The target is the MGS-like domain of the bifunctional purine biosynthesis protein purH from Dictyostelium discoideum.

Target sequence: MQALLSVYNKSGIVEFSKILSSKGFNLISTGGTAKSLVDNGLKVQQVSDVTEYPEMLDGRVKTLHPKIHGGLLARPELAHHQADLNKYNIKPISIVVVNLYPFVETVSKESTTLEEAIENIDIGGHTLIRASSKNFQNVLIIV

Starting binder: GKKIKYDDIKNDEDLDEFMKQFKENQFKLAEKYFGGDDEDDKKFRKLFKKIFEENFPMLKEYIKFLKKLQ

Backbone model:
């Protein structure tokens, strides 16, 4: 069982992750989130190890890979989805933890324009939430 | 209950129905993984409920915003 953690606000993430680890979830994470978990004694796999690609373009490309999104979008009840996962060596991701914090803070200002809101979109977080929301029956989404 | 998918959201009424089904399914998943009687399961469910309910209105606005980008 796989859990993907990519958070800006790290409050409570260690407590969540300890419970996930104790229940047998393999933790996958990026950058500062991964460092925080490792510093607190948790075993964590880097997203870059799963994708076999480093973070690129100032972190704008971290989780945009079929091994991540295939894991989020797979419907395990469908035999042909299971066949695709096996064929491409993709493991399902059952839990995703991402923050909305930068976006929420930005759009809470009454003067925020659409262009300002767009500039504060975390592309990685956006695509993770969008993918998980498409598959909300199979993916636990913690924001 | 399972009539509105993410891609079917076209207006505020669709969004409301999607968010209702989303919430129901998310609590079902939390129970599936952490529905036991041990201390870790109880702690997780309490923490999940608190975080989910605190952030649910903002998640709804976030999904509404994402639909605008399409």
């Amino acid at each position: 069982m796989q859990a993907l953690l990519s958070v800006y606000n790290k409050s409570g993430i260690v407590e969540f992750s300890k419970i996930l680890s104790s229940k047998g979830f393999n933790l996958i994470s990026t950058g500062g989130t991964a460092k925080s978990l490792v510093d607190n004694g948790l075993k964590v796999q880097q997203v870059s190890d799963v994708t076999e690609y480093p973070e690129m373009l100032d972190g704008r490309v971290k989780t945009l890979h079929p091994k991540i999104h295939g894991g989020l979008l797979a419907r395990p009840e469908l035999a042909h989805h299971q066949a695709d996962l096996n064929k491409y060596n993709i493991k399902p991701i059952s839990i995703v933890v991402v923050n909305l914090y930068p976006f929420v803070e930005t759009v809470s200002k009454e003067s925020t324009t659409l262009e300002e809101a767009i500039e504060n979109i975390d592309i990685g977080g956006h695509t993770l939430i969008r993918a998980s929301s498409k598959n909300f029956q199979n993916v636990l989404i913690i924001v | 209950g399972k009539k509105i998918k993410y891609d079917d959201i076209k207006n505020d009424e669709d969004l409301d129905e999607f968010m209702k089904q989303f919430k129901e399914n998310q609590f079902k998943l939390a129970e599936k993984y952490f529905g036991g009687d041990d201390e870790d399961d109880k702690k997780f469910r309490k923490l999940f409920k608190k975080i989910f309910e605190e952030n649910f209105p903002m998640l709804k606005e976030y999904i509404k915003f994402l639909k605008k980008l399409q």

All structures and outcomes here are computed rather than measured, so real binding may differ.

## Candidate 1: E24K, Q26N, A30P

Binder Q26 hydrogen-bonds to the target backbone at F136, V139 and I141, A30 grazes target L140, and E24 has no lasting contact. These changes greatly loosen the predicted grip on the starting design's target site, so that design remains the reference. The shorter N26 loses those bonds, probably for lack of reach. P30 meets target L140, but proline may distort the first helix.

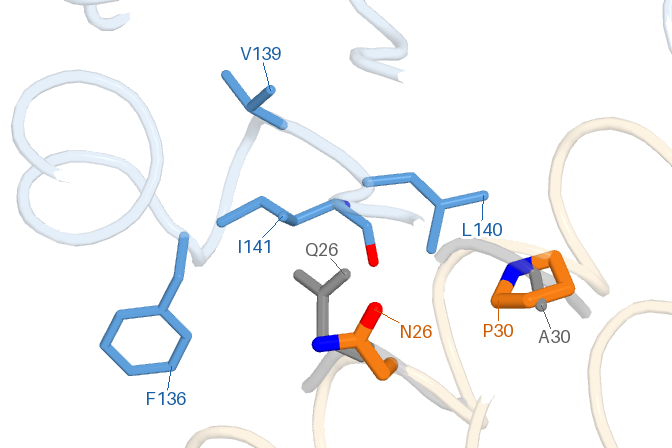
Q26N and A30P near target F136 and V139 to I141, with old side chains gray, new ones orange and target residues blue. Dashes in these pictures mark polar contacts in a single prediction; the text follows the consensus of the predictions, so the two can differ.

## Candidate 2: K43L, L47N, F48V

In the second helix, K43 lies against target E15 and I19, L47 against F16, and F48 against L140 and I142. The model expects binding to fall. L43 keeps only target I19, while N47 and V48 hardly reach the surface, probably leaving a hydrophobic patch poorly covered.

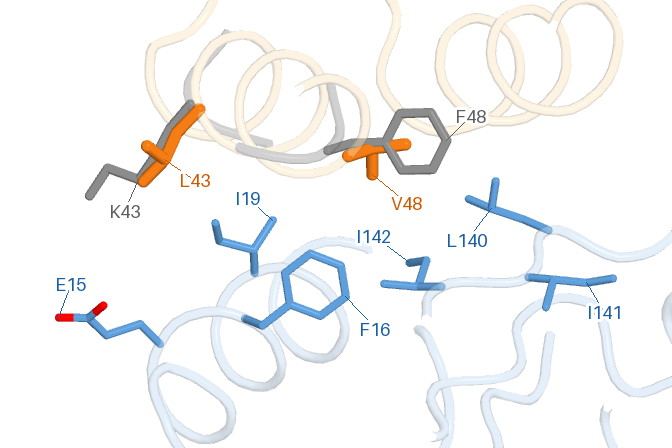
F48V and K43L near target E15, F16, I19 and L140 to I142.

## Candidate 3: L29I, Y33F

Binder L29 rests on target Q137 to L140. Y33 contacts target M1, F25 and S94, hydrogen-bonding to the last. Swapping in these changes should leave an about equally good binder, and the reference stays. Both new residues keep the same neighbors, and the lost hydroxyl bond appears dispensable.

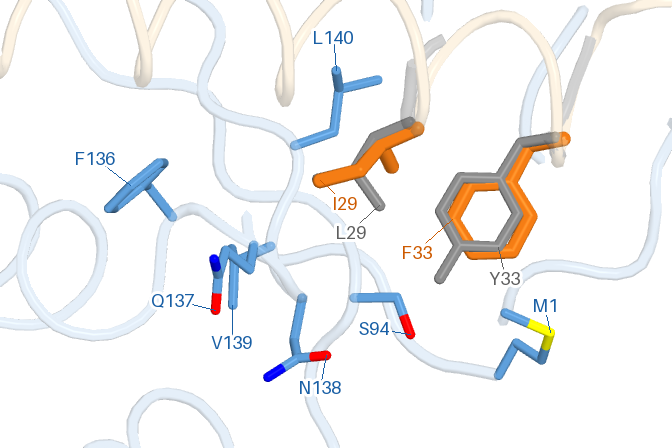
L29I and Y33F near target M1, S94 and F136 to L140.

## Candidate 4: I4V, A30V, L69M

Binder I4 has no stable contact, while A30 and L69 brush target L140 and I121, respectively. Predicted affinity is essentially unchanged, so none is kept. V30 settles against target L140 and M69 skims H126, apparently adding little.

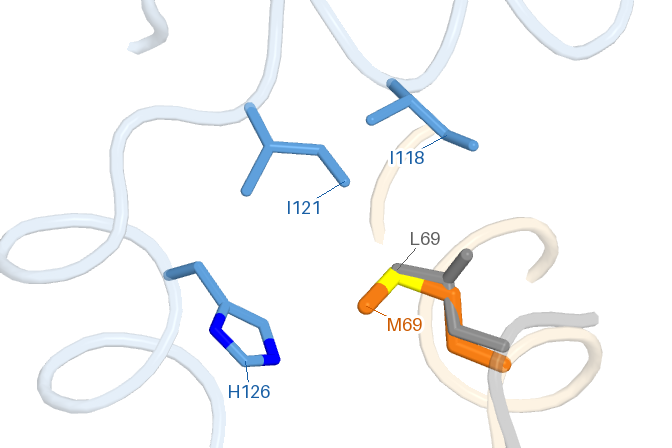
L69M near target I118, I121 and H126.

## Candidate 5: L29Q, K43I, F44Y

Binder L29 covers target Q137 to L140, K43 meets E15 and I19, and F44 sits among F16, I19, L140 and I142. The modelled complex is strongly destabilized. Q29 gains backbone hydrogen bonds, but I43 loses target E15, and Y44 loses L140 and I142. Adding polar groups to hydrophobic contacts may be the cost.

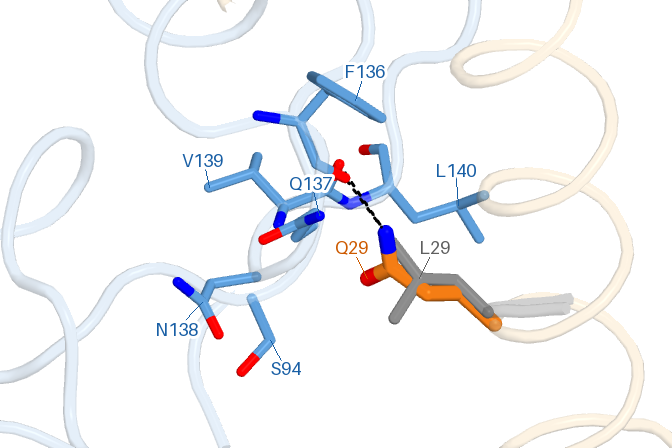
L29Q near target S94 and F136 to L140.

## Candidate 6: F18V, F65L

Binder F18 touches target S133 and F136, and F65 touches F103, L114, A117 and I121. With these changes, the predicted interaction is far weaker than the reference's. Neither smaller residue holds a contact, and binder Y6 slips off target R130 and S133. Either substitution could be responsible.

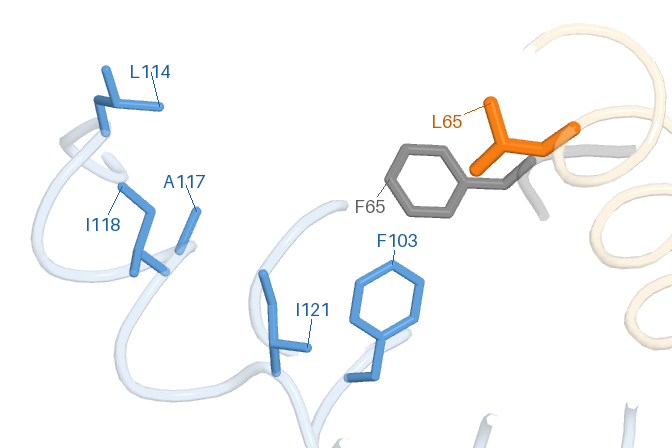
F65L near target F103, L114, A117, I118 and I121.

## Candidate 7: D38Q, I63T, L69F

Binder D38 forms a salt bridge with target K23, while I63 and L69 lightly touch S133 and I121, respectively. The changes loosen the modelled grip. F69 reaches target L114, but Q38 and T63 make no lasting contact. The missing charge pair may contribute, though it is not tested alone.

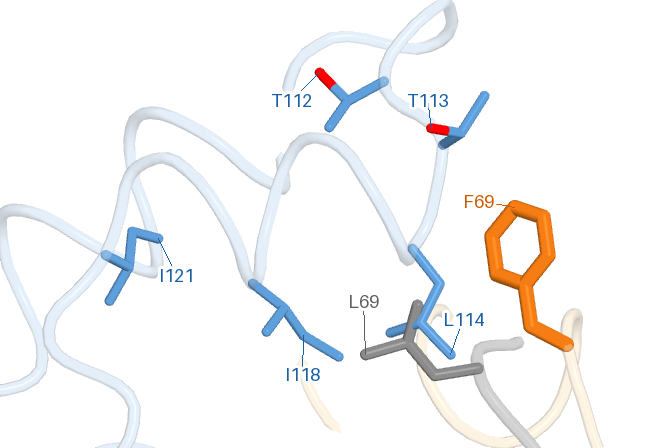
L69F near target T112 to L114, I118 and I121.

## Candidate 8: Q21W, L47M

Binder Q21 leans on target F136, and L47 on target F16. The model expects binding to rise, and this becomes the reference. W21 spans target F136 and Q137, while M47 reaches E15 as well as F16. A broad ring and a flexible nonpolar chain plausibly cover more surface, though their shares cannot be separated.

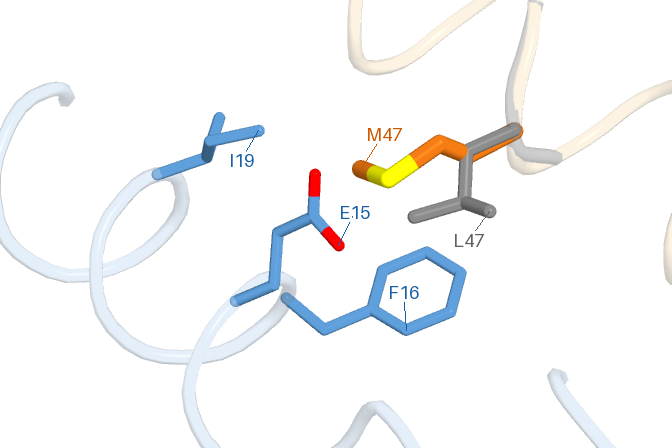
L47M near target E15, F16 and I19.

## Candidate 9: A30V, I51D, F65H

Binder A30 grazes target L140, I51 contacts F16, and F65 contacts F103, L114, A117 and I121. Swapping in these changes is predicted to give a stronger binder, and all carry forward into the new reference. V30 rests on target L140, D51 forms a salt bridge with K10, and H65 has no stable contact. The charge pair is a plausible source of the gain, since A30V accompanied no improvement in candidate 4.

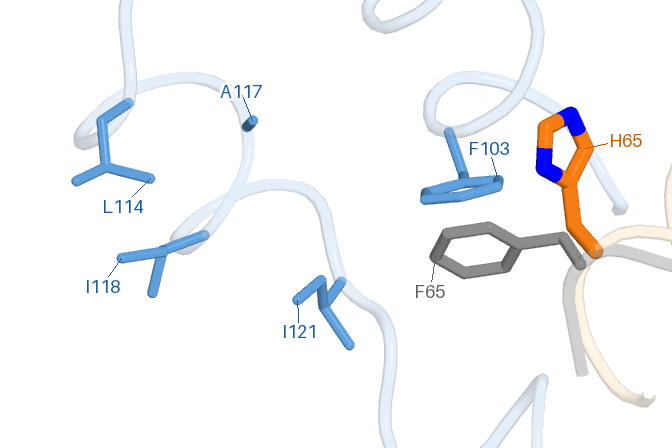
F65H near target F103, L114, A117, I118 and I121.

## Candidate 10: L29F, F34M

Binder L29 lines target Q137 to L140, and F34 nestles among I19, L20, K23, F25 and I95. The prediction flags an affinity loss. F29 shifts toward target S94 and I95, while M34 retains only I19 and K23. Both remain hydrophobic, so shape probably matters here too.

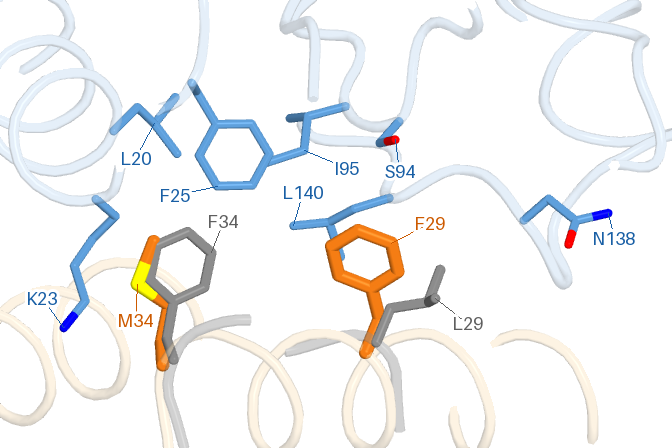
L29F and F34M near target L20, K23, F25, S94, I95, N138 and L140.

## Candidate 11: F34L, L59E, L66H

Binder F34 occupies the patch around target L20 and F25, L59 contacts L100 and V143, and L66 contacts H126. The changes sharply destabilize the computed complex. L34 moves toward target F16 and L140, H66 moves to R130, and E59 scarcely engages, its charge probably ill suited to nonpolar neighbors. Binder Y6 also loses its packing.

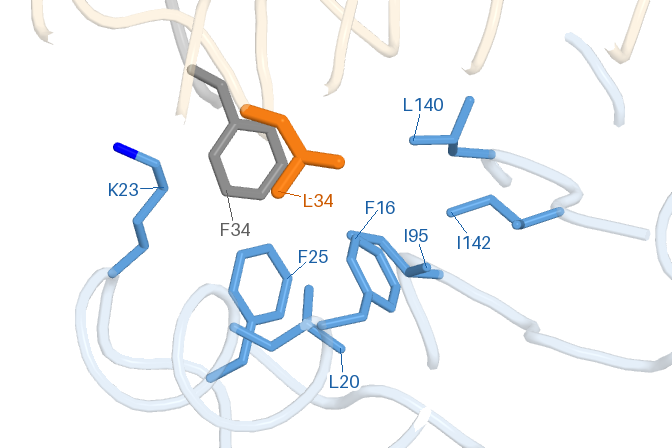
F34L near target F16, L20, K23, F25, I95, L140 and I142.

## Candidate 12: K43A, L66A

In the current reference, K43 touches target I19 and forms a salt bridge with E15, while L66 meets H126. Carrying both alanines, the binder has a weaker predicted interaction. A43 loses contact and A66 only skims target H126, suggesting that at least one position needs a longer side chain.

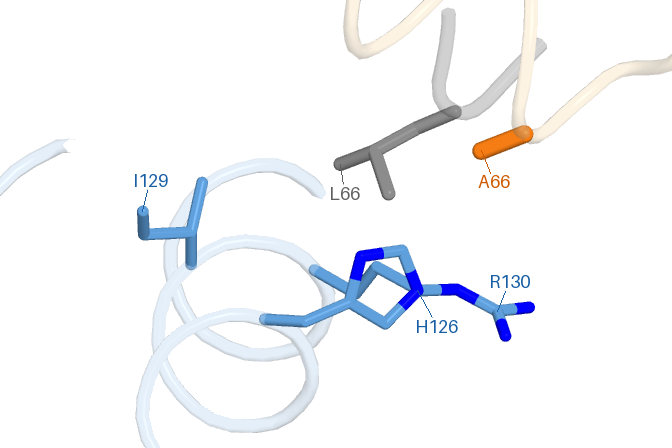
L66A near target H126, I129 and R130.

## Candidate 13: W21Y, L29D

Binder W21 covers target F136 and Q137, beside L29 on Q137 to L140. The predicted grip becomes much looser. Y21 keeps target F136 and hydrogen-bonds to Q137, but D29 retains only L140, and binder Q26 loses its bond to the F136 backbone. A carboxylate against leucine is the likelier problem, consistent with only isoleucine having been tolerated at 29.

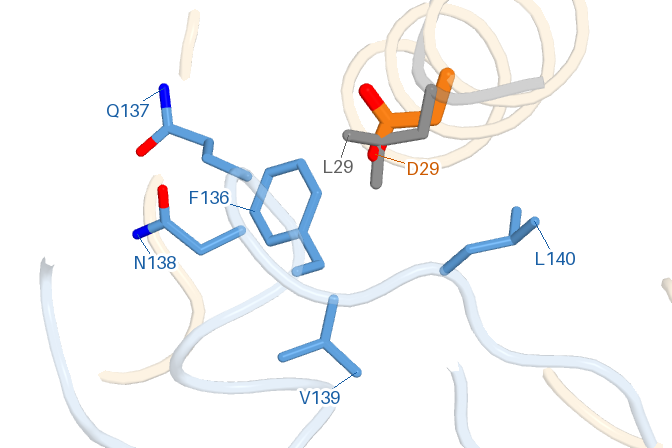
L29D near target F136 to L140.

## Candidate 14: Y33E, N55H

Binder Y33 contacts target M1, F25 and S94, while N55 hydrogen-bonds to Y101 and the V143 backbone. The model expects binding to hold, and the reference stays. E33 touches target F25 and makes a backbone hydrogen bond with K23, and H55 keeps the V143 bond. Binder D38 loses its salt bridge, which suggests that pair is not essential.

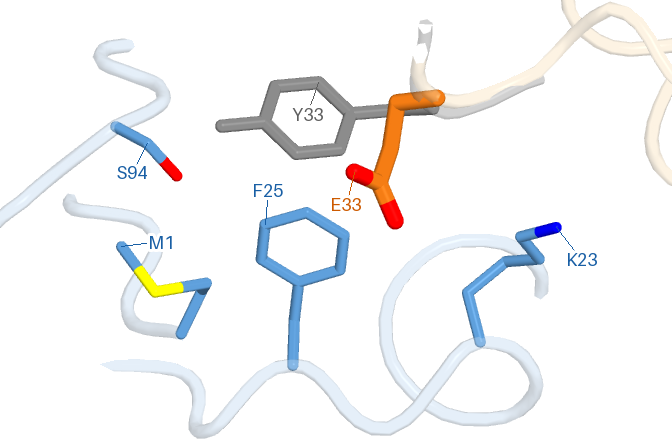
Y33E near target M1, K23, F25 and S94.

## Candidate 15: D40E, M47V, D51T

Binder D40 hydrogen-bonds to target S22, M47 covers E15, F16 and I19, and D51 pairs with K10. Swapping in these changes should leave a weaker binder. E40 trades its bond for contact with target I19, while V47 and T51 disengage. This fits a need for reach at 47 and a benefit from charge at 51, without isolating either.

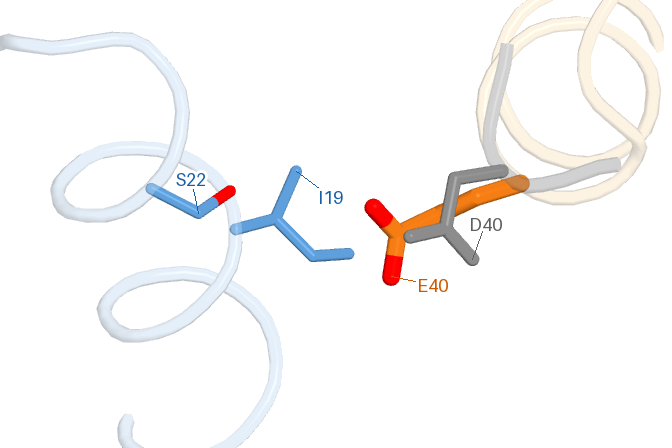
D40E near target I19 and S22, with the old binder laid onto the new pose.

## Candidate 16: F18V, Y33F, L66N

Binder F18 touches target F136, Y33 meets M1, F25 and S94, and L66 meets H126. The prediction points to lower affinity. V18 loses contact, F33 adds target I95, and N66 leaves H126 to hydrogen-bond with S133. Since Y33F was tolerated earlier, the other changes are more suspect, especially as binder Y6 again loses target R130 and S133, as it did with F18V before.

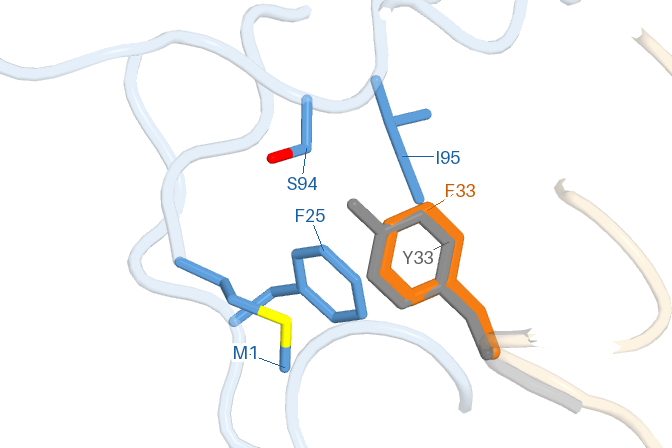
Y33F near target M1, F25, S94 and I95.

## What the target wants

The best design is candidate 9, which carries Q21W, A30V, L47M, I51D and F65H. It is predicted to bind far better than the start, with a confidently modelled interface.

Final binder: GKKIKYDDIKNDEDLDEFMKWFKENQFKLVEKYFGGDDEDDKKFRKMFKKDFEENFPMLKEYIKHLKKLQ

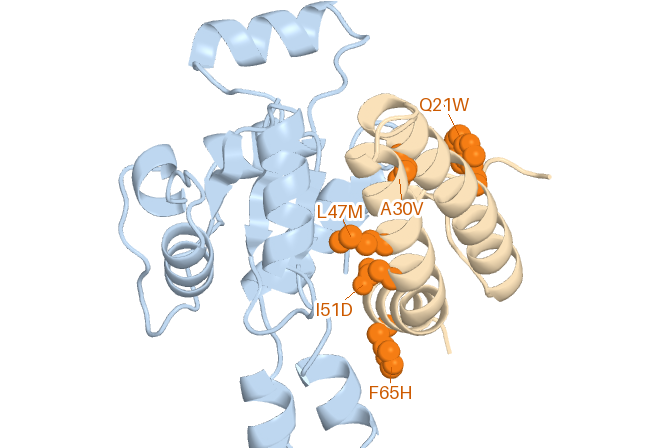
The final complex, with the target pale blue, the binder pale orange and side chains that differ from the start as orange spheres.

The predictions favor binder phenylalanines at 34, 44 and 48 and methionine at 47, covering the hydrophobic surface around target F16, I19, F25 and L140. Near target F136 they favor aromatics at 18 and 21, glutamine at 26 to reach the backbone, and leucine or isoleucine at 29. Leucines at 59 and 66 appear to suit target L100 and H126.

Complementary charges also seem useful, with binder D51 facing target K10 and K43 facing E15. Positions 33 and 55 tolerate some variation, and the packing of F65 is dispensable.

The predictions argue against proline at 30, shortening Q26, shrinking the large hydrophobic residues at 18, 34, 47 and 48, and placing polar groups at 29, 44 or 59. Every candidate combines changes, so each single-position preference remains an inference.